Researcher: The surface this nanobody covers is a mostly helical patch of a YozE family protein from Gammaproteobacteria, where hydrophobic side chains lie among aspartates and lysines.

The target sequence is: MNQRKHEPSNFYVWLLKQTDQKSPIGDLAKDVKIDTFFPRAGSSIEPFKKYLMQKSVDSLVIQALEDAWLKYSESNTSEITGLTRP

The starting nanobody is: QVQLQESGGGLVQAGGSLRLSCAASGSNISNYYMGWYRQAPGKEREQVAGILRLILTEYADSVKGRFTISRDNDTVYLQMNSLKPEDTAVYYCAAARAYGGRRSSRYDYWGQGTQVTVSS

Co-folded model of the target and the binder:
Amino acid sequence: MNQRKHEPSNFYVWLLKQTDQKSPIGDLAKDVKIDTFFPRAGSSIEPFKKYLMQKSVDSLVIQALEDAWLKYSESNTSEITGLTRP
Amino acid sequence: QVQLQESGGGLVQAGGSLRLSCAASGSNISNYYMGWYRQAPGKEREQVAGILRLILTEYADSVKGRFTISRDNDTVYLQMNSLKPEDTAVYYCAAARAYGGRRSSRYDYWGQGTQVTVSS
Repeated sequence: MNQRKHEPSNFYVWLLKQTDQKSPIGDLAKDVKIDTFFPRAGSSIEPFKKYLMQKSVDSLVIQALEDAWLKYSESNTSEITGLTRP
Repeated sequence: QVQLQESGGGLVQAGGSLRLSCAASGSNISNYYMGWYRQAPGKEREQVAGILRLILTEYADSVKGRFTISRDNDTVYLQMNSLKPEDTAVYYCAAARAYGGRRSSRYDYWGQGTQVTVSS
């Protein structure tokens, strides 16, 4: 019942907010939005990465996922710790 | 509106590799489902692979594990590895409008085709 903690959104929810970016992350987000089998839960990148590997996607798609995960993790870290980036 | 131009076909020995390209020009094709089809003599045209953007991919069972479809903006690729004589066909690029993740059953645009010949 502690109201002080900031609950970060999960990766799936965060990713769906990226659909308007003109980038590989944005293209990934648009595909995820309409892919009913894409994993919606996970505490690490691994379930999402395994899913994409099953689809025989190009290696640049795996890179886009990794880039997305990094941005998501940095966003959550900044919000949780209160750190500001320069 | 949309024009599709295939390239990269040719003659290759069994076990070899080829990379087909399909350059799309005209209207923005970001919301089109792109596919590769092939037709061997005496056979019906069949889907080989399809892709919407990055992850929404489909493959014929006969090519799974050997072929990879990918897309870079207006260009769609088909990387074909471990080629077999039965892969010999004319390969066509095709585009269908996609709404809500489902493609139209009708393809609006087709390329002229590129010949792939795999010798034993």

How do they meet?

Modeller: The structures and binding outcomes here are all predictions, with no experimental measurements behind them. Numbering is sequential along each chain, without an antibody scheme. The binder works mainly through CDR2, whose residues 53 to 56 gather around target D31.

Researcher: The first step is R53M, L54H, I55K and L56R, all in CDR2. On the target, the old arginine forms a salt bridge with D31, the first leucine meets D27, L28 and V61, the isoleucine reaches L28, V32, F38 and L52, and the second leucine covers D31, I34 and D35. Do these substitutions strengthen predicted binding?

Modeller: No, predicted binding gets weaker, and the start remains the parent sequence, the design we build on. No reliable placement emerges, plausibly because polar and charged side chains replace hydrophobic ones.

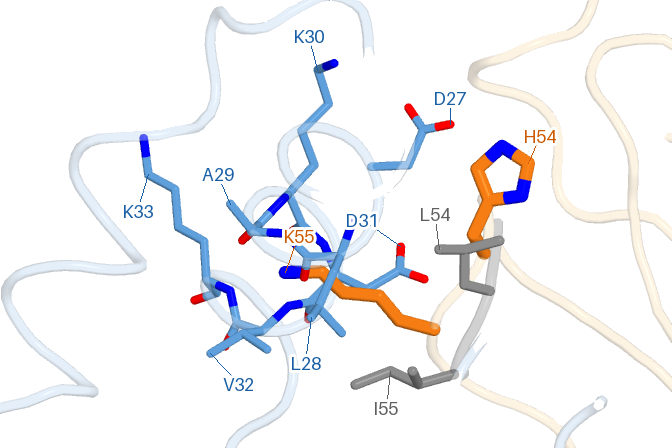
I55K and L54H are overlaid on the parent's pose, old side chains gray and new ones orange, with target residues including L28, D31 and V32 in blue. Here and below, any dashes link polar atoms that lie close in one sampled model; the discussion ignores those that don't recur across predictions.

Researcher: Binder I55 lies against target L28, V32 and F38, and binder L56 against target I34 and D35. Give me a call on I55Y with L56F: keep, cut, or indifferent?

Modeller: Keep; predicted binding improves. The tyrosine gives up target F38 but reaches V61 and hydrogen bonds to D35, while the phenylalanine retains the leucine's partners. Binder T57 and Y59 lose their hydrogen bonds to the target backbone. A ring with a polar tip may suit this mixed surface, though either substitution could be responsible.

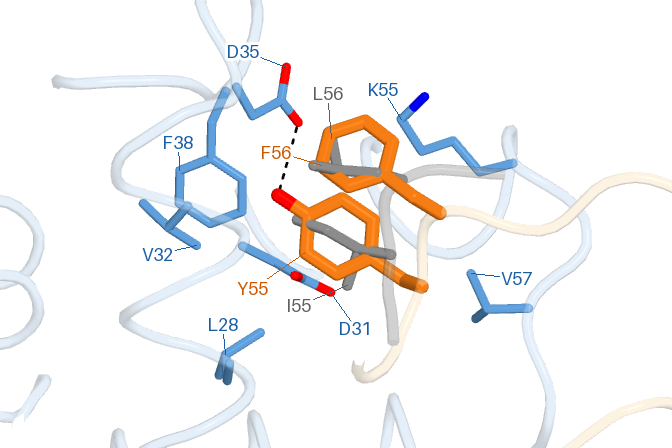
I55Y and L56F appear with target L28, D31, V32 and D35.

Researcher: In CDR2, L52 only grazes target D31 and I34, while binder L54 rests on target D27, L28 and V61. Suppose L52Y and L54I were present. Would the binder be predicted to be poorer?

Modeller: Yes, far poorer in the prediction, so both are dropped. Its position becomes uncertain. Isoleucine's branching near the backbone might disturb the backbone hydrogen bond to target D31, or the tyrosine might not fit this version of the loop.

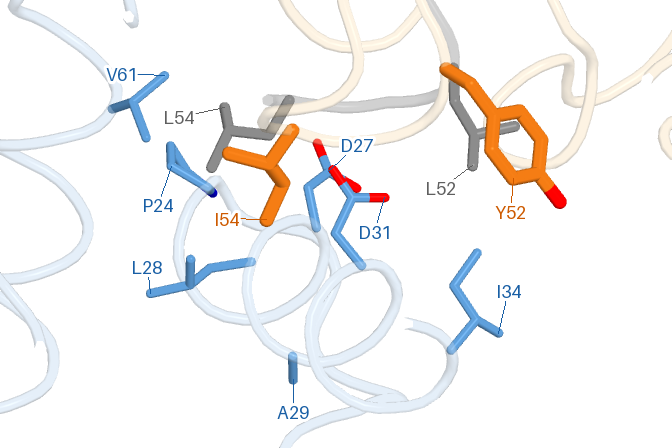
L54I and L52Y are overlaid on the parent's pose near target L28, D31 and V61.

Researcher: Binder R53 pairs with target D31, and binder Y55 spans target L28, V32 and D35. Could R53G with Y55T give a tighter modelled hold?

Modeller: No, the modelled hold is much looser, and the parent sequence stays. There is no dependable arrangement to inspect, but both replacements are probably too short to preserve those contacts.

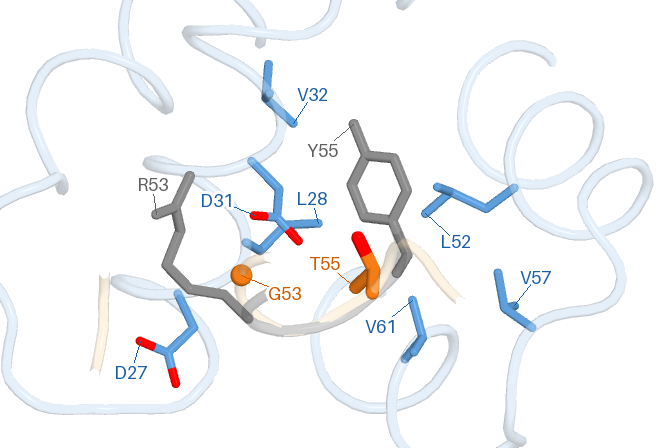
Y55T and R53G are overlaid on the parent's pose near target L28, D31 and V32.

Researcher: Y55G with F56L changes the binder rings lying on target V32 and I34, respectively. Is it true, as my colleague thinks, that predicted binding is poorer than for the parent sequence?

Modeller: Yes, it is predicted to be far poorer, and the pair is discarded. The binder finds no clear seat. I suspect the loss of the whole tyrosine side chain, though this step does not isolate it.

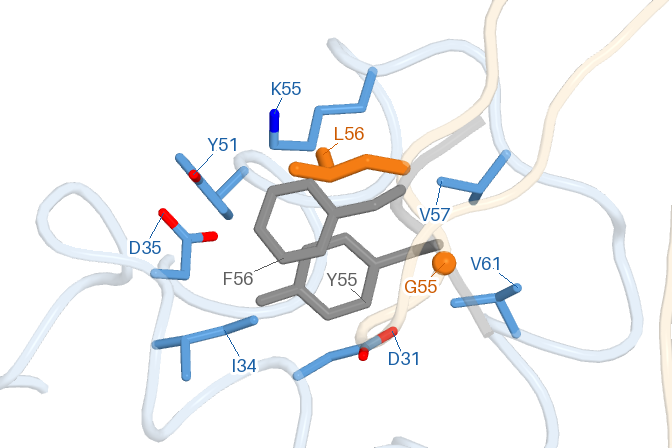
Y55G and F56L are overlaid on the parent's pose near target D31, I34 and D35.

Researcher: E58 in CDR2 has no lasting target contact, and G101 in CDR3 just brushes target I34. Does E58D with G101Q strengthen predicted binding?

Modeller: Yes, it strengthens predicted binding, and both carry forward. Binder Q101 rests against target I34 and hydrogen bonds to its backbone, while binder D58 still has no steady partner. The added CDR3 foothold is a plausible explanation, although the two substitutions are not separated.

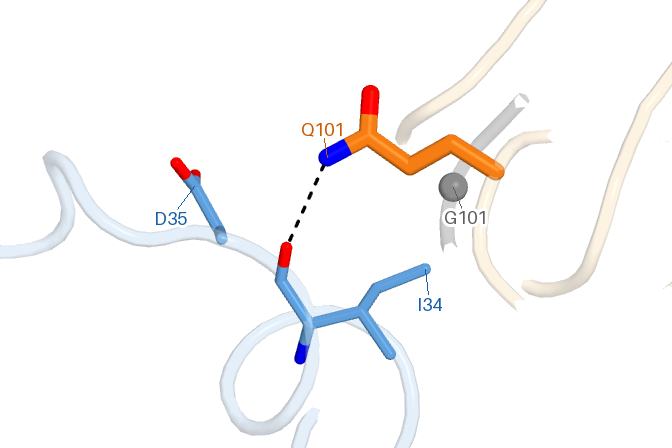
G101Q appears with target I34 and D35.

Researcher: Binder L52 skims target D31 and I34, and S105 in CDR3 has no persistent contact. What is your call on L52Y with S105D: keep, cut, or indifferent?

Modeller: Cut; predicted binding worsens greatly. No trustworthy complex emerges, so contacts cannot tell us whether the bulky ring or the added negative charge matters.

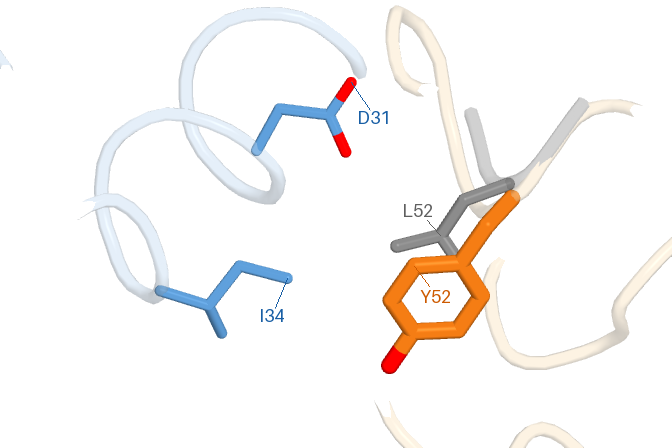
L52Y is overlaid on the parent's pose near target D31 and I34.

Researcher: Suppose L52F, L54I, Y55R and F56W were present. The first position lightly touches target I34, and the others cover target L28, D31, D35 and V61. Would you expect a poorer binder?

Modeller: Yes, a far poorer one is predicted, and none is retained. The placement is unresolved. Arginine may sit badly among the tyrosine's hydrophobic neighbours, and the larger rings could crowd the loop.

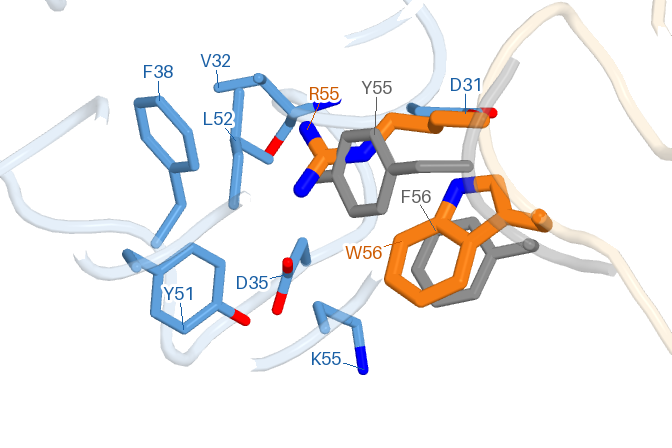
Y55R and F56W are overlaid on the parent's pose near target D31, V32 and D35.

Researcher: N31 in CDR1 has no stable target contact, and binder L52 remains at the fringe of target D31 and I34. Could N31D with L52Y tighten the predicted hold?

Modeller: No, the predicted hold is far looser, leaving the parent sequence unchanged. The binder has no settled position. L52Y has now accompanied several losses, suggesting a poor fit in these surroundings, but it has never appeared alone.

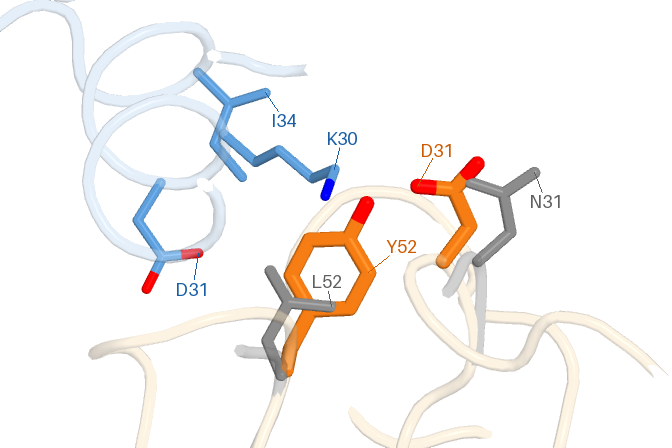
L52Y and N31D are overlaid on the parent's pose near target K30, D31 and I34.

Researcher: In CDR3, Q101 bonds to the backbone of target I34, while R103 has no regular partner. My colleague expects Q101G with R103I to bind more poorly. Is that so?

Modeller: Yes, computed binding is much poorer, so neither stays. The complex is poorly defined. Losing the glutamine's bond may contribute, but earlier parent sequences manage with glycine there, so R103 may have a role the contacts do not show.

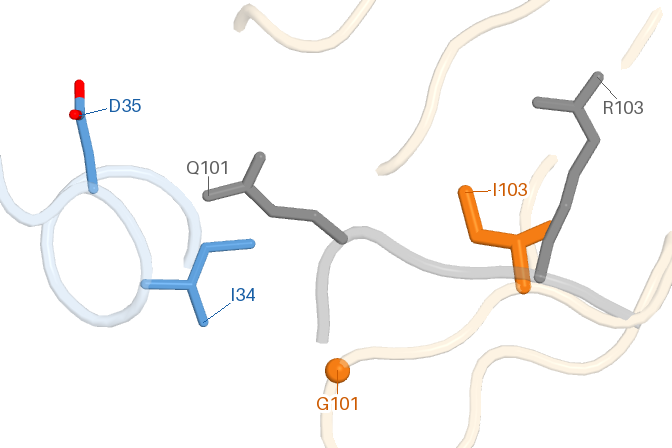
Q101G and R103I are overlaid on the parent's pose near target I34 and D35.

Researcher: Binder L52 hardly reaches target I34, whereas binder L54 lies on target D27, L28 and V61. Does L52H with L54N strengthen predicted binding?

Modeller: No, predicted binding gets much weaker, and both leucines stay. No convincing placement appears. Asparagine is probably too polar for target L28 and V61, though the histidine may also contribute.

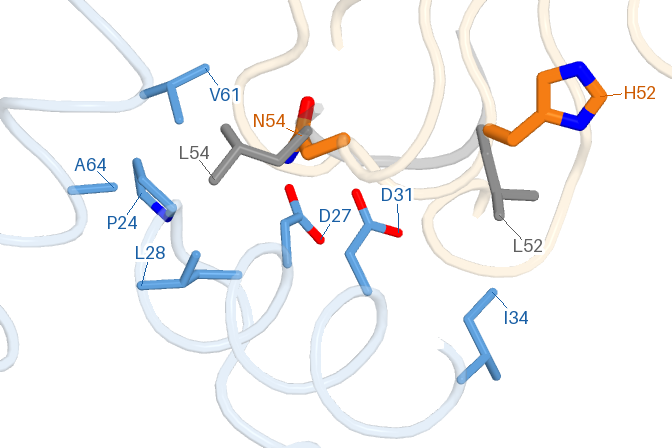
L54N and L52H are overlaid on the parent's pose near target L28, D31, I34 and V61.

Researcher: Take R53F, F56L, A98V and G100S. Binder R53 touches target K30 and forms a salt bridge with D31; binder F56 covers target D31, I34 and D35. In CDR3, A98 has no lasting contact and G100 grazes target I34. Keep, cut, or indifferent?

Modeller: Keep; predicted binding improves, and all four enter the parent sequence. Binder F53 lies across target D27, K30 and D31, and both it and binder L56 make backbone hydrogen bonds to D31. Binder L52 settles against target I34, while binder Q101 loses its bond there. Neither V98 nor S100 steadily touches the target. A closer CDR2 fit may outweigh the lost salt bridge, but the credit belongs to the set.

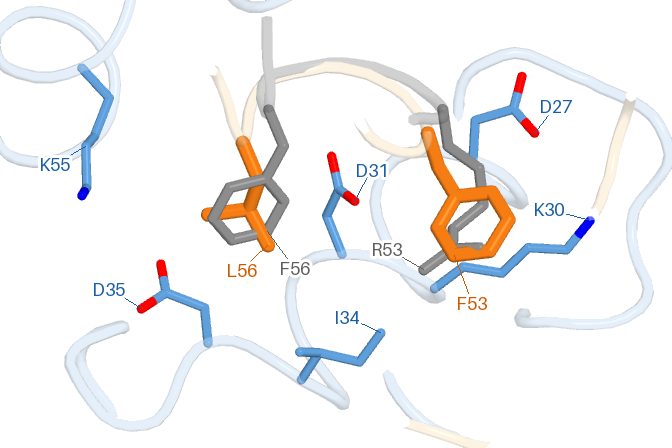
R53F and F56L appear with target D27, K30, D31 and I34.

Researcher: Binder L52 now rests on target I34, and binder Y55 still covers target L28 and V32 and bonds to D35. Suppose L52V and Y55R were present. Would the binder become poorer?

Modeller: Yes, far poorer by prediction, so both are set aside. Its placement is unreliable. Arginine could in principle pair with an aspartate, but burying its charge among hydrophobic residues may cost more, and valine may fall short of target I34.

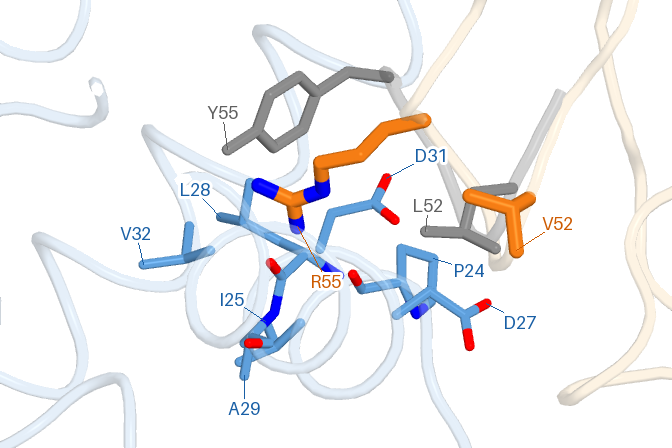
Y55R and L52V are overlaid on the parent's pose near target L28, D31 and V32.

Researcher: Binder L52 touches target I34, while Y99 in CDR3 has no consistent partner. Could L52Y with Y99R give a tighter hold?

Modeller: Yes, the modelled hold is tighter, and both carry forward. Binder Y52 keeps the contact with target I34, binder F53 now reaches it too, and binder R99 makes no lasting contact. Since L52Y accompanies losses earlier, its fit may depend on the loop now having F53 and L56, though Y99R could also be responsible.

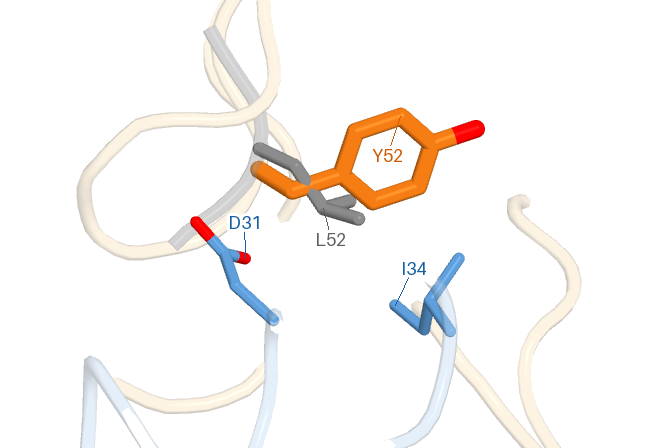
L52Y appears with target D31 and I34.

Researcher: Y52L, F53R, L56F and Q101G restore earlier binder residues. All four current side chains touch target I34; binder F53 and L56 also bond to target D31, and binder Q101 to the backbone of target K33. Is my colleague right to expect poorer binding?

Modeller: Yes, predicted binding is far poorer, and the parent sequence stands. No secure arrangement emerges. These same residues serve in an earlier parent sequence, so their value seems to depend on the other substitutions, in a way the contacts do not explain.

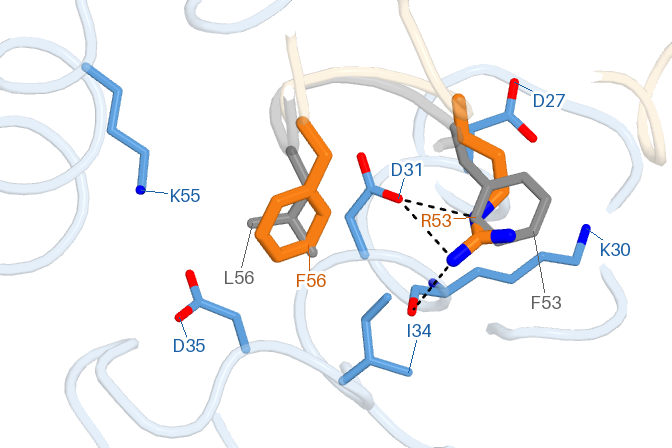
F53R and L56F appear with target D27, K30, D31 and I34.

Researcher: Consider just F53R and L56F, where the present residues cover target K30, I34 and D35 between them and bond through the backbone to D31. Does this pair strengthen predicted binding?

Modeller: No, predicted binding gets much weaker, with no clear placement, and the pair is dropped. This supports F53 and L56 together in the current loop, perhaps because they let its backbone approach target D31.

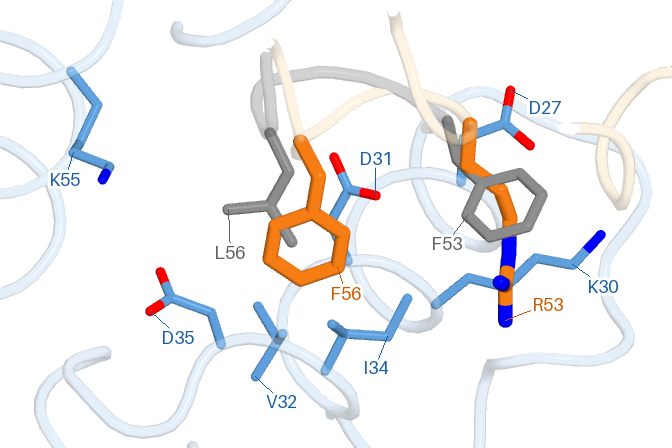
F53R and L56F are overlaid on the parent's pose near target K30, D31 and I34.

Researcher: Binder Y55 sits among target L28, V32 and V61, and binder Q101 meets target K33 and I34. Give me a call on Y55R with Q101E: keep, cut, or indifferent?

Modeller: Cut; computed binding worsens sharply, and the binder's position is unclear. Arginine again seems a poor match for the hydrophobic patch, and glutamate might be repelled by nearby target D35.

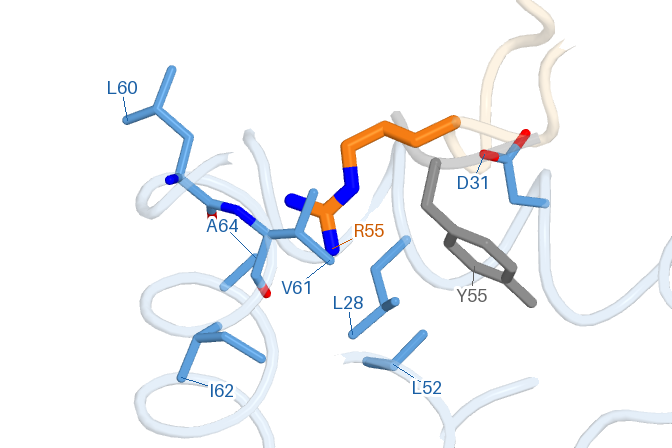
Y55R is overlaid on the parent's pose near target L28, D31, L52 and V61.

Researcher: Suppose N31A, Y52S, F53I and Y55H were present. Binder N31 now hydrogen bonds to target K30, and the CDR2 rings cover target L28, D31, V32 and I34. Would this be a poorer binder?

Modeller: Yes, a far poorer one is predicted, and none is kept. The complex does not resolve reliably. Every replacement is smaller, so lost packing and hydrogen bonding are likely causes.

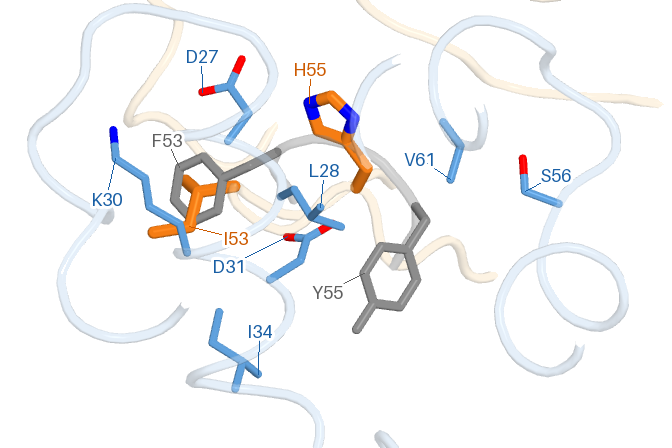
Y55H and F53I are overlaid on the parent's pose near target L28, K30, D31 and I34.

Researcher: Which design is best overall?

Modeller: The parent sequence reached with L52Y and Y99R, which is predicted to bind far better than the start, with a confidently modelled interface. It carries L52Y, R53F, I55Y, E58D, A98V, Y99R, G100S and G101Q.

Its sequence is: QVQLQESGGGLVQAGGSLRLSCAASGSNISNYYMGWYRQAPGKEREQVAGIYFLYLTDYADSVKGRFTISRDNDTVYLQMNSLKPEDTAVYYCAAARVRSQRRSSRYDYWGQGTQVTVSS

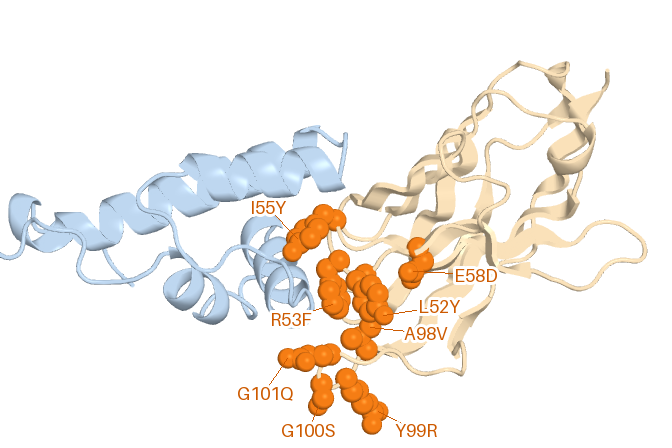
The whole final complex shows the target in pale blue and the binder in pale orange, with side chains that differ from the start as orange spheres.

Researcher: What does this target want from a binder?

Modeller: The predictions favor a largely hydrophobic CDR2 whose positions 53 to 56 make backbone hydrogen bonds to target D31. At binder 55 they favor tyrosine, which covers target L28, V32, L52 and V61 and bonds to D35. Leucine suits binder 54, against target L28 and V61, and phenylalanine at 53 is favored together with leucine at 56.

At the edge, binder Y52 and Q101 rest on target I34, and binder N31 bonds to target K30, although tyrosine at 52 is favored only in the later surroundings. The predictions argue against small or positively charged side chains at binder 55, and polar ones or isoleucine at 54. Because every step combines substitutions, these preferences for single positions remain inferences.